# Mutating a minibinder against ribosomal protein L27

Our target is ribosomal protein L27 from Hamiltosporidium.

Target sequence: MIFKKNMFVVMTRGRFAGCKATVIKADENSDRVVVAGIAKVPKFSDKEEKVLKKRMNVFVKKINKIHLLATRYKGDTGISNINFDGAFESPASKKTAVMQVTKVFETALINKKVPWLFQKLDLN

Starting binder: DRERLRRVLEELRALARAPDFNAAVLKRFARRNSRFIKSAQIDYEARAVYVVVREGGDNVLYRYPMRQ

Here is the predicted structure of the unmutated complex.
Amino acid sequence: MIFKKNMFVVMTRGRFAGCKATVIKADENSDRVVVAGIAKVPKFSDKEEKVLKKRMNVFVKKINKIHLLATRYKGDTGISNINFDGAFESPASKKTAVMQVTKVFETALINKKVPWLFQKLDLN
Amino acid sequence: DRERLRRVLEELRALARAPDFNAAVLKRFARRNSRFIKSAQIDYEARAVYVVVREGGDNVLYRYPMRQ
Repeated sequence: MIFKKNMFVVMTRGRFAGCKATVIKADENSDRVVVAGIAKVPKFSDKEEKVLKKRMNVFVKKINKIHLLATRYKGDTGISNINFDGAFESPASKKTAVMQVTKVFETALINKKVPWLFQKLDLN
Repeated sequence: DRERLRRVLEELRALARAPDFNAAVLKRFARRNSRFIKSAQIDYEARAVYVVVREGGDNVLYRYPMRQ
């Protein structure tokens, strides 16, 4: 499977199994893929339009491609404007990258961009 | 318990291909097998069922096709 930037994927293993994510960086010569994913989508405020009640729970991981499930969905969430070089060099660098992705994803959610990525997993 | 999990997954795979399979059927199946099944969902556009199971101390996602 060839993973490319802005492909939407589903995590197949670990704490985040079943969570949706987008590909940030993929190299065809590497077994590793950098993804940004969503552990929890917050609810909108009842008091103000286009305001979230809480910070979105986001993760950024470098993971082996065998632990990702490709989907037919894709789209630019705004992550193209984030520099991920050096993001994994320290806990502080990773925390900064996670915060930047969180703001980008929250903006995308508020503006109704790429809705599949943010849809709730509900069996109703 | 591995054998039981395998049988649960085989049953779900077969159930997903049945003509009357829907979200209510999936919900009942997941509740009946809650020891193994941690979450499940249908992607109607992709015609697929996703299930997260607890397997050997890990969470594992499986995807099965639904009837076309």

Nothing here has been measured: the structures and all effects on binding are a model's predictions.

## Glu45Pro and Asp58Met

Following Glu45Pro and Asp58Met, the complex shows improved predicted binding. In a binder loop, Glu45 hydrogen-bonds to the target's Tyr73, whereas proline bonds through its backbone to the target's Arg72. On our third strand, Asp58 forms a salt bridge with the target's Arg13 and a hydrogen bond to the Gly14 backbone. Methionine gives up both and lies against Arg13, while our Asn59 also loses a bond to Gly14.

How can shedding polar contacts help? Perhaps arginine's long side chain offers a useful packing surface, or proline steadies the loop. Both mutations enter our baseline, the best design so far.

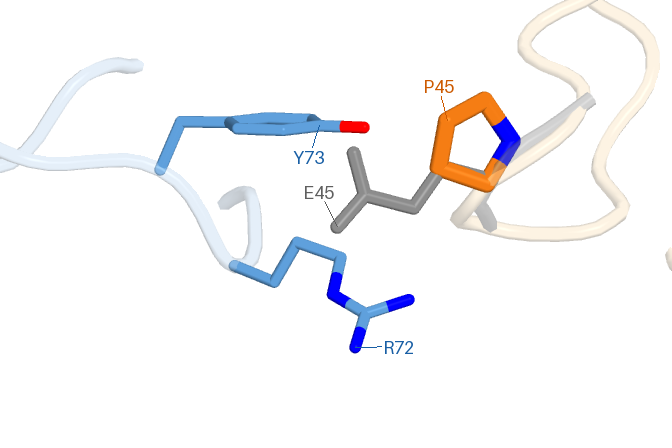
Glu45Pro beside target Arg72 and Tyr73, with the old side chain gray, the new one orange and target residues blue. Each close-up shows one of several predicted models, with close polar atoms joined by dashes; the text counts only contacts that most of the models share.

## Val60Leu and Leu61Ala

So here's the deal with the Val60Leu, Leu61Ala design: it is predicted to bind far better. Both positions lie on the third strand. Val60 only grazes the target, while the longer leucine rests against its Arg13. Leu61 contacts target Val10, Thr12 and Leu69; alanine keeps the backbone hydrogen bond to Thr12 and nestles against Thr12 and Ala17. Our Tyr50 now reaches Val10.

The smaller residue may let the strand sit more snugly, though we cannot divide the credit. We carry both forward.

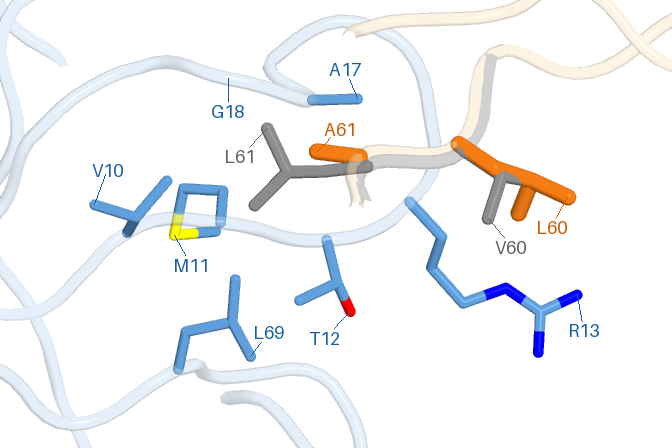
Leu61Ala and Val60Leu among target residues including Val10, Thr12, Arg13, Ala17 and Leu69.

## Arg7Glu and Arg67Pro

With Arg7Glu and Arg67Pro, predicted affinity probably stays level with the baseline. Position 7 is in our first helix and 67 is in the tail. Neither has a lasting target contact before or after, which may explain why even a charge reversal passes unnoticed. The baseline stands.

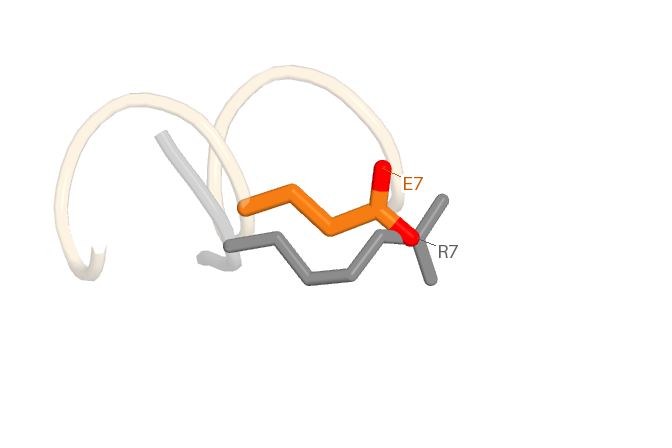
Arg7Glu, with no target residue near enough to draw.

## Ala18Arg, Asn22Asp and Ala23Ile

Swapping in Ala18Arg, Asn22Asp and Ala23Ile is expected to leave us an about equally good binder. Loop positions 18 and 22 remain out of steady contact. Position 23, in our second helix, just brushes the target's Leu123 with either side chain. Our Gln41 gains a hydrogen bond to the target's Lys120 backbone, without evident benefit. We keep none of these.

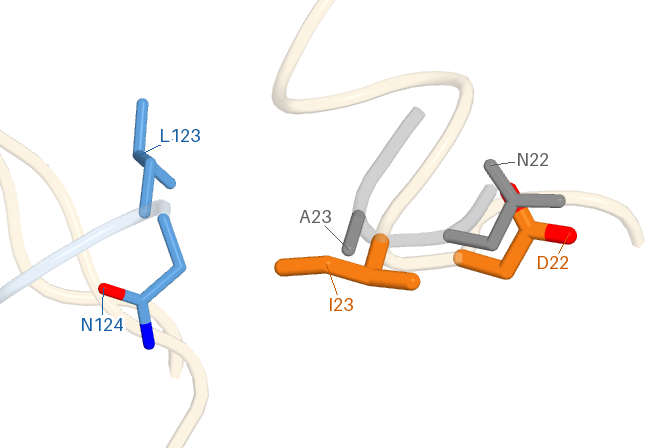
Ala23Ile and Asn22Asp near target Leu123 and Asn124.

## Ala18Arg and Ala23Ile

If only Ala18Arg and Ala23Ile are introduced, the computed verdict is essentially no change. Arg18 finds no regular partner, and isoleucine, despite its larger nonpolar surface, still only skims the target's Leu123. Our baseline stays put.

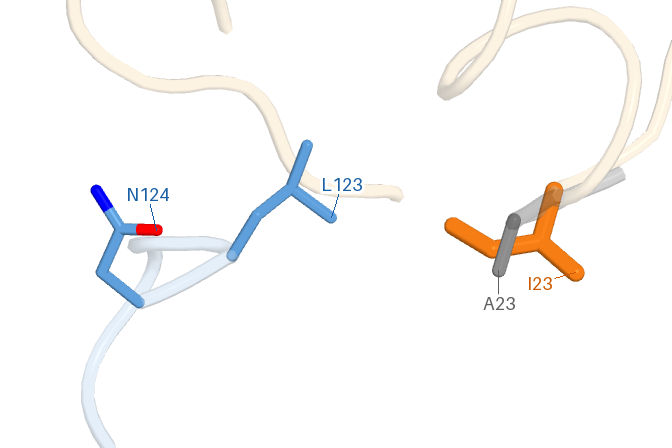
Ala23Ile near target Leu123 and Asn124.

## Arg7Glu and Val25Ala

Here Arg7Glu and Val25Ala keep predicted binding about steady. Neither helical position engages the target, before or after. Our Gln41 picks up another backbone partner, this time the target's Leu121, and again an extra hydrogen bond brings no clear gain. We leave both mutations behind.

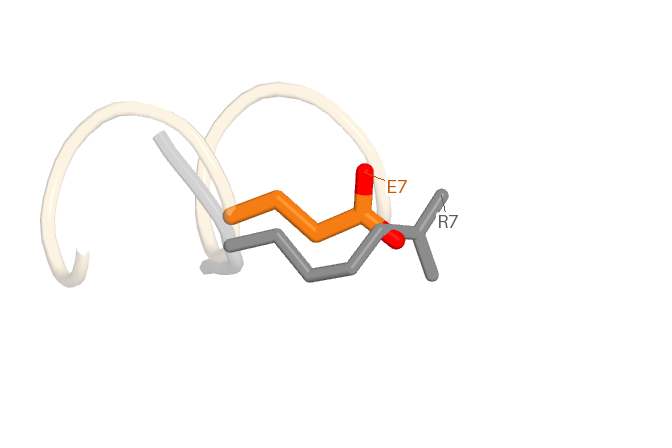
Arg7Glu, too far from the target for any of its residues to appear.

## Leu26Lys and Ala61Ser

Following Leu26Lys and Ala61Ser, modelled binding is severely impaired. The model cannot place this binder reliably, so we must reason from the baseline. There, Leu26 in our second helix leans on the target's Leu123, and Ala61 fits against its Thr12 and Ala17. A charge at the first contact or a hydroxyl at the second could be costly to shield from water. We discard the pair.

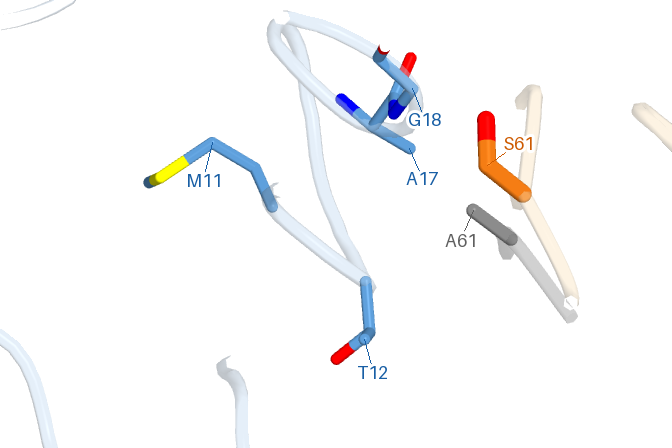
Ala61Ser, overlaid on the baseline's pose, near target Met11, Thr12, Ala17 and Gly18.

## Tyr44Leu and Pro45Glu

As for Tyr44Leu with Pro45Glu, it is predicted to bind about the same. Loop position 44 makes no persistent contact either way. Restoring glutamate at 45 trades the backbone bond to the target's Arg72 for glancing contact with Arg72 and Tyr73. So proline looks dispensable, hinting that Asp58Met mattered more in our first design, although the surroundings have since changed. The baseline keeps Tyr44 and Pro45.

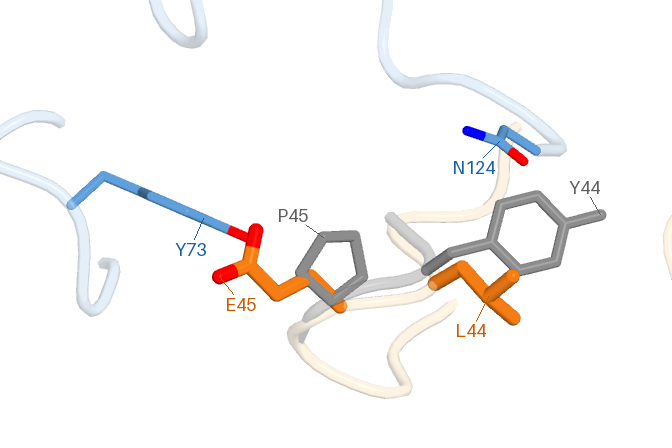
Pro45Glu and Tyr44Leu, with target Tyr73 and Asn124.

## Arg7Glu, Asn22Asp and Ala23Ile

With Arg7Glu, Asn22Asp and Ala23Ile, computed affinity probably remains where it was. The new acidic residues, like those they replace, have no stable target partner, and Ile23 stays at the fringe of the target's Leu123. We retain the baseline.

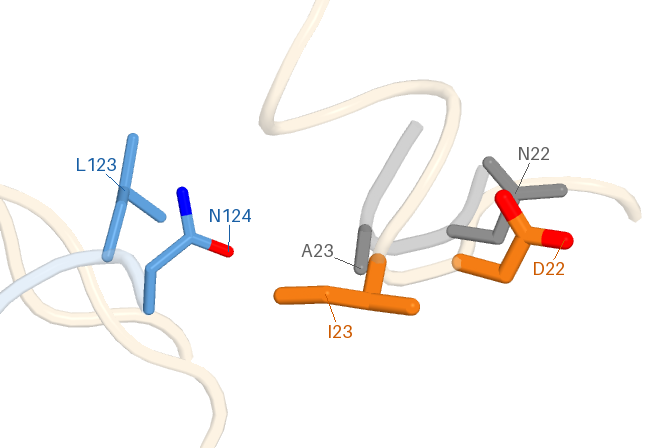
Ala23Ile and Asn22Asp, alongside target Leu123 and Asn124.

## Ala23Ile, Gln41Met and Arg67Pro

Swapping in Ala23Ile, Gln41Met and Arg67Pro gives a stronger predicted binder. Position 23 still grazes the target's Leu123, and 67 remains uninvolved. On our first strand, methionine takes over glutamine's contact with the target's Leu121, and a nonpolar side chain plausibly suits that leucine better.

Because the other two mutations have appeared in neutral designs, Gln41Met is the likeliest contributor, but we never see it alone. All three join the baseline.

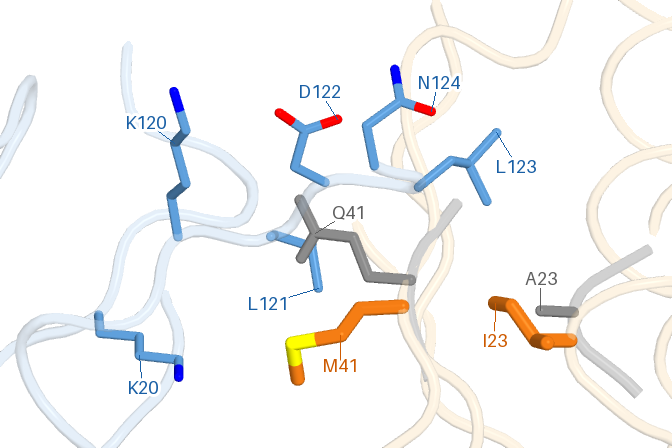
Gln41Met and Ala23Ile beside target Lys20 and the stretch from Lys120 to Asn124.

## Ala40Leu, Met58Glu and Ala61Phe

If we introduce Ala40Leu, Met58Glu and Ala61Phe, the forecast is major impairment, with no dependable binding arrangement. In the baseline, Ala40 on our first strand touches the target's Leu123 and hydrogen-bonds to it, backbone to backbone, much as Ala61 does with Thr12. Larger side chains might pry these pairings apart. Glutamate also replaces methionine's packing against target Arg13 with a charge, though the starting binder accommodates aspartate there. None is kept.

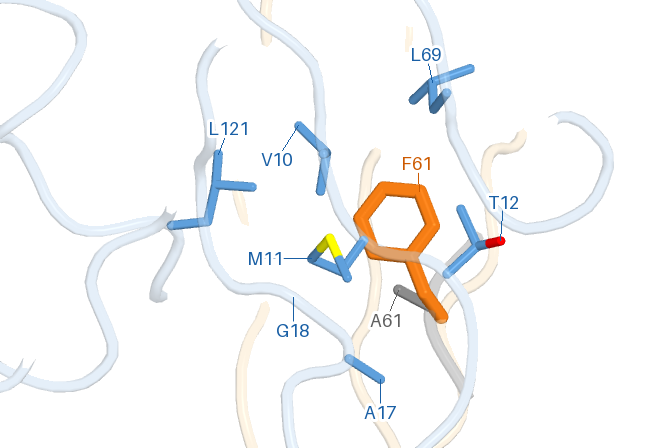
Ala61Phe amid target residues including Val10, Thr12, Ala17, Leu69 and Leu121.

## Ala61Thr and Arg63Phe

Here Ala61Thr and Arg63Phe sharply lower predicted binding, and the binder's placement becomes uncertain. Our Arg63, on the third strand, normally lies against the target's Leu69 and hydrogen-bonds to its Ala70 backbone. Phenylalanine's ring cannot supply that bond, and threonine adds a branch and a hydroxyl beside target Thr12. Either could be responsible; the baseline holds.

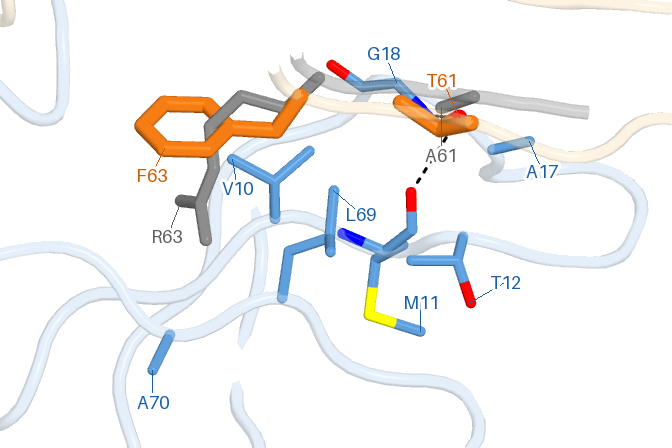
Ala61Thr and Arg63Phe near target residues including Thr12, Ala17, Leu69 and Ala70.

## Leu26Asp and Asp43Asn

Following Leu26Asp and Asp43Asn, predicted binding falls steeply, and no trustworthy complex emerges. Aspartate puts a charge where our leucine meets the target's Leu123. Meanwhile, Asp43 on our first strand hydrogen-bonds to target Tyr73 and Trp116, and neutral asparagine may accept those bonds less well. We drop both.

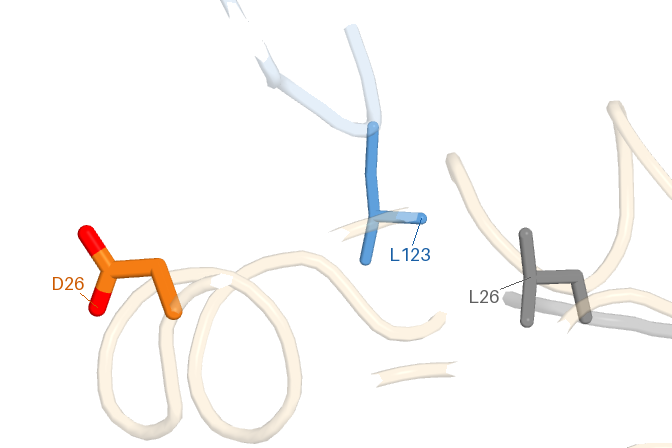
Leu26Asp, superimposed on the baseline's pose, beside target Leu123.

## Ala61Ile and Arg63Phe

The story with Ala61Ile and Arg63Phe is far worse predicted binding, without a reliable placement. Isoleucine has no hydroxyl, but it branches next to the backbone that pairs with target Thr12. Since Arg63Phe again removes the side chain that bonds to target Ala70, that loss could explain both designs containing it. The baseline is unchanged.

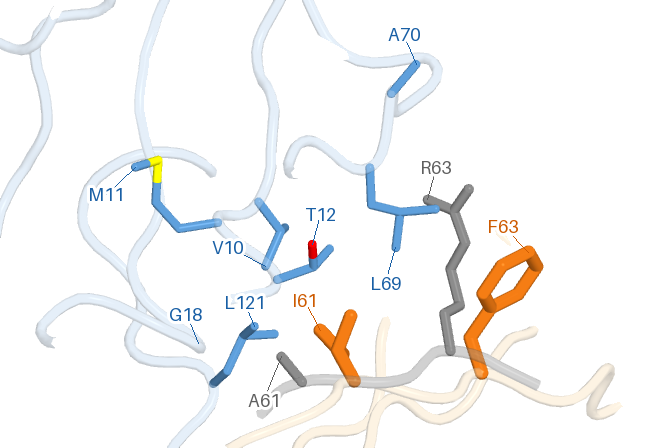
Ala61Ile and Arg63Phe with target residues including Val10, Thr12, Leu69 and Ala70.

## Asp43Ala and Leu60Pro

With Asp43Ala and Leu60Pro, predicted affinity probably sinks far below the baseline, and the model settles on no convincing position. Alanine's methyl cannot hydrogen-bond to target Tyr73 or Trp116. Proline removes the leucine lying against target Arg13 and, lacking a backbone NH, may distort our third strand. Neither goes forward.

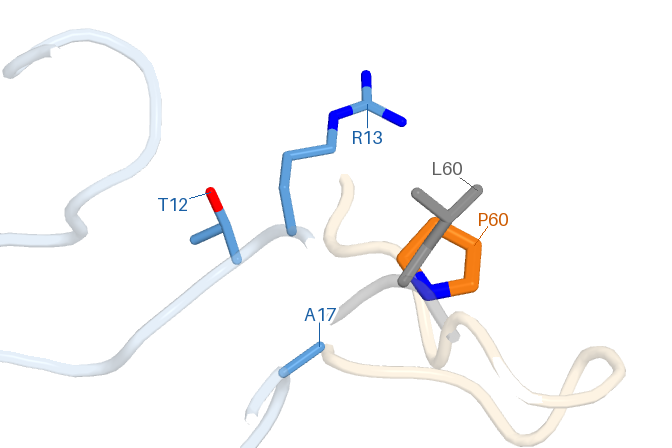
Leu60Pro beside target Thr12, Arg13 and Ala17.

## Asn59Thr, Ala61Ile and Tyr62Met

Swapping in Asn59Thr, Ala61Ile and Tyr62Met leaves a much weaker predicted binder that the model cannot dock with confidence. In the baseline, Asn59 pairs its backbone with target Gly14, and Tyr62 only brushes target Leu69. Isoleucine's shape at 61 is again suspect, though size alone is an incomplete explanation, since the starting binder fits leucine there. Changing its neighbors could also disturb the strand. We keep the baseline.

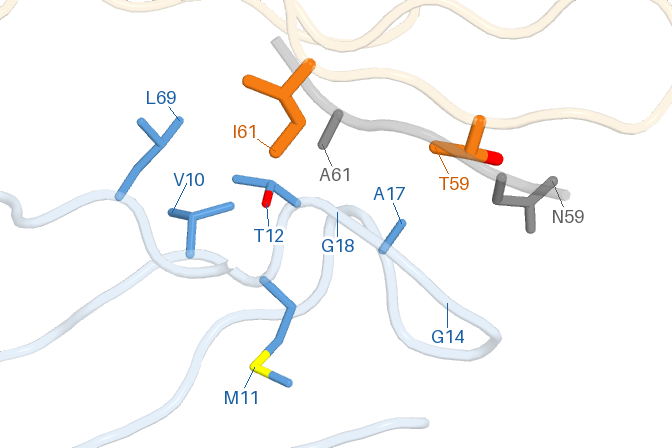
Ala61Ile and Asn59Thr near target residues including Thr12, Gly14, Ala17 and Leu69.

## What this target wants

Our best design carries Ala23Ile, Gln41Met, Glu45Pro, Asp58Met, Val60Leu, Leu61Ala and Arg67Pro. It is predicted to bind far better than the starting binder, with a confidently modelled interface.

Final binder: DRERLRRVLEELRALARAPDFNIAVLKRFARRNSRFIKSAMIDYPARAVYVVVREGGMNLAYRYPMPQ

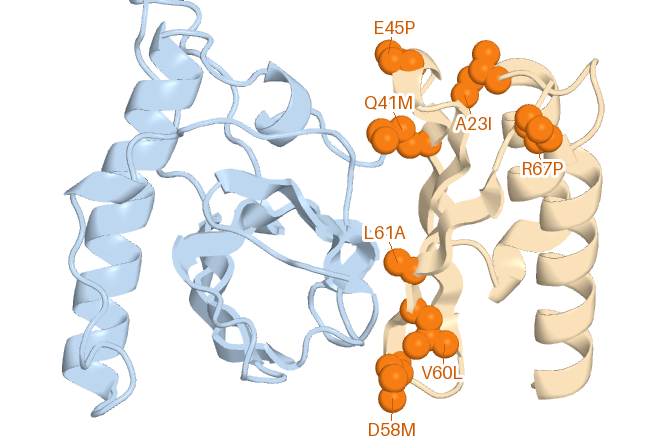
The final complex, with the target pale blue, the binder pale orange and side chains that differ from the start as orange spheres.

The predictions favor a third strand whose backbone pairs with target Gly14 and Thr12 through binder positions 59 and 61. They favor a small alanine at 61, with nonpolar Met58 and Leu60 against target Arg13. They also favor nonpolar cover for the target's leucines: Leu26 and Ala40 at Leu123, Met41 at Leu121, and Tyr50 across Val10, Leu69 and Leu121. The polar side chains to preserve appear to be Asp43, for target Tyr73 and Trp116, and Arg63, for the Ala70 backbone.

The predictions discourage charge at 26, proline at 60, replacing Asp43 or Arg63, and polar, branched or aromatic replacements for Ala61, though each warning comes from mutations made in combination. Changes at binder positions 7, 18, 22, 25 and 44, which make no steady target contact, seem to offer little.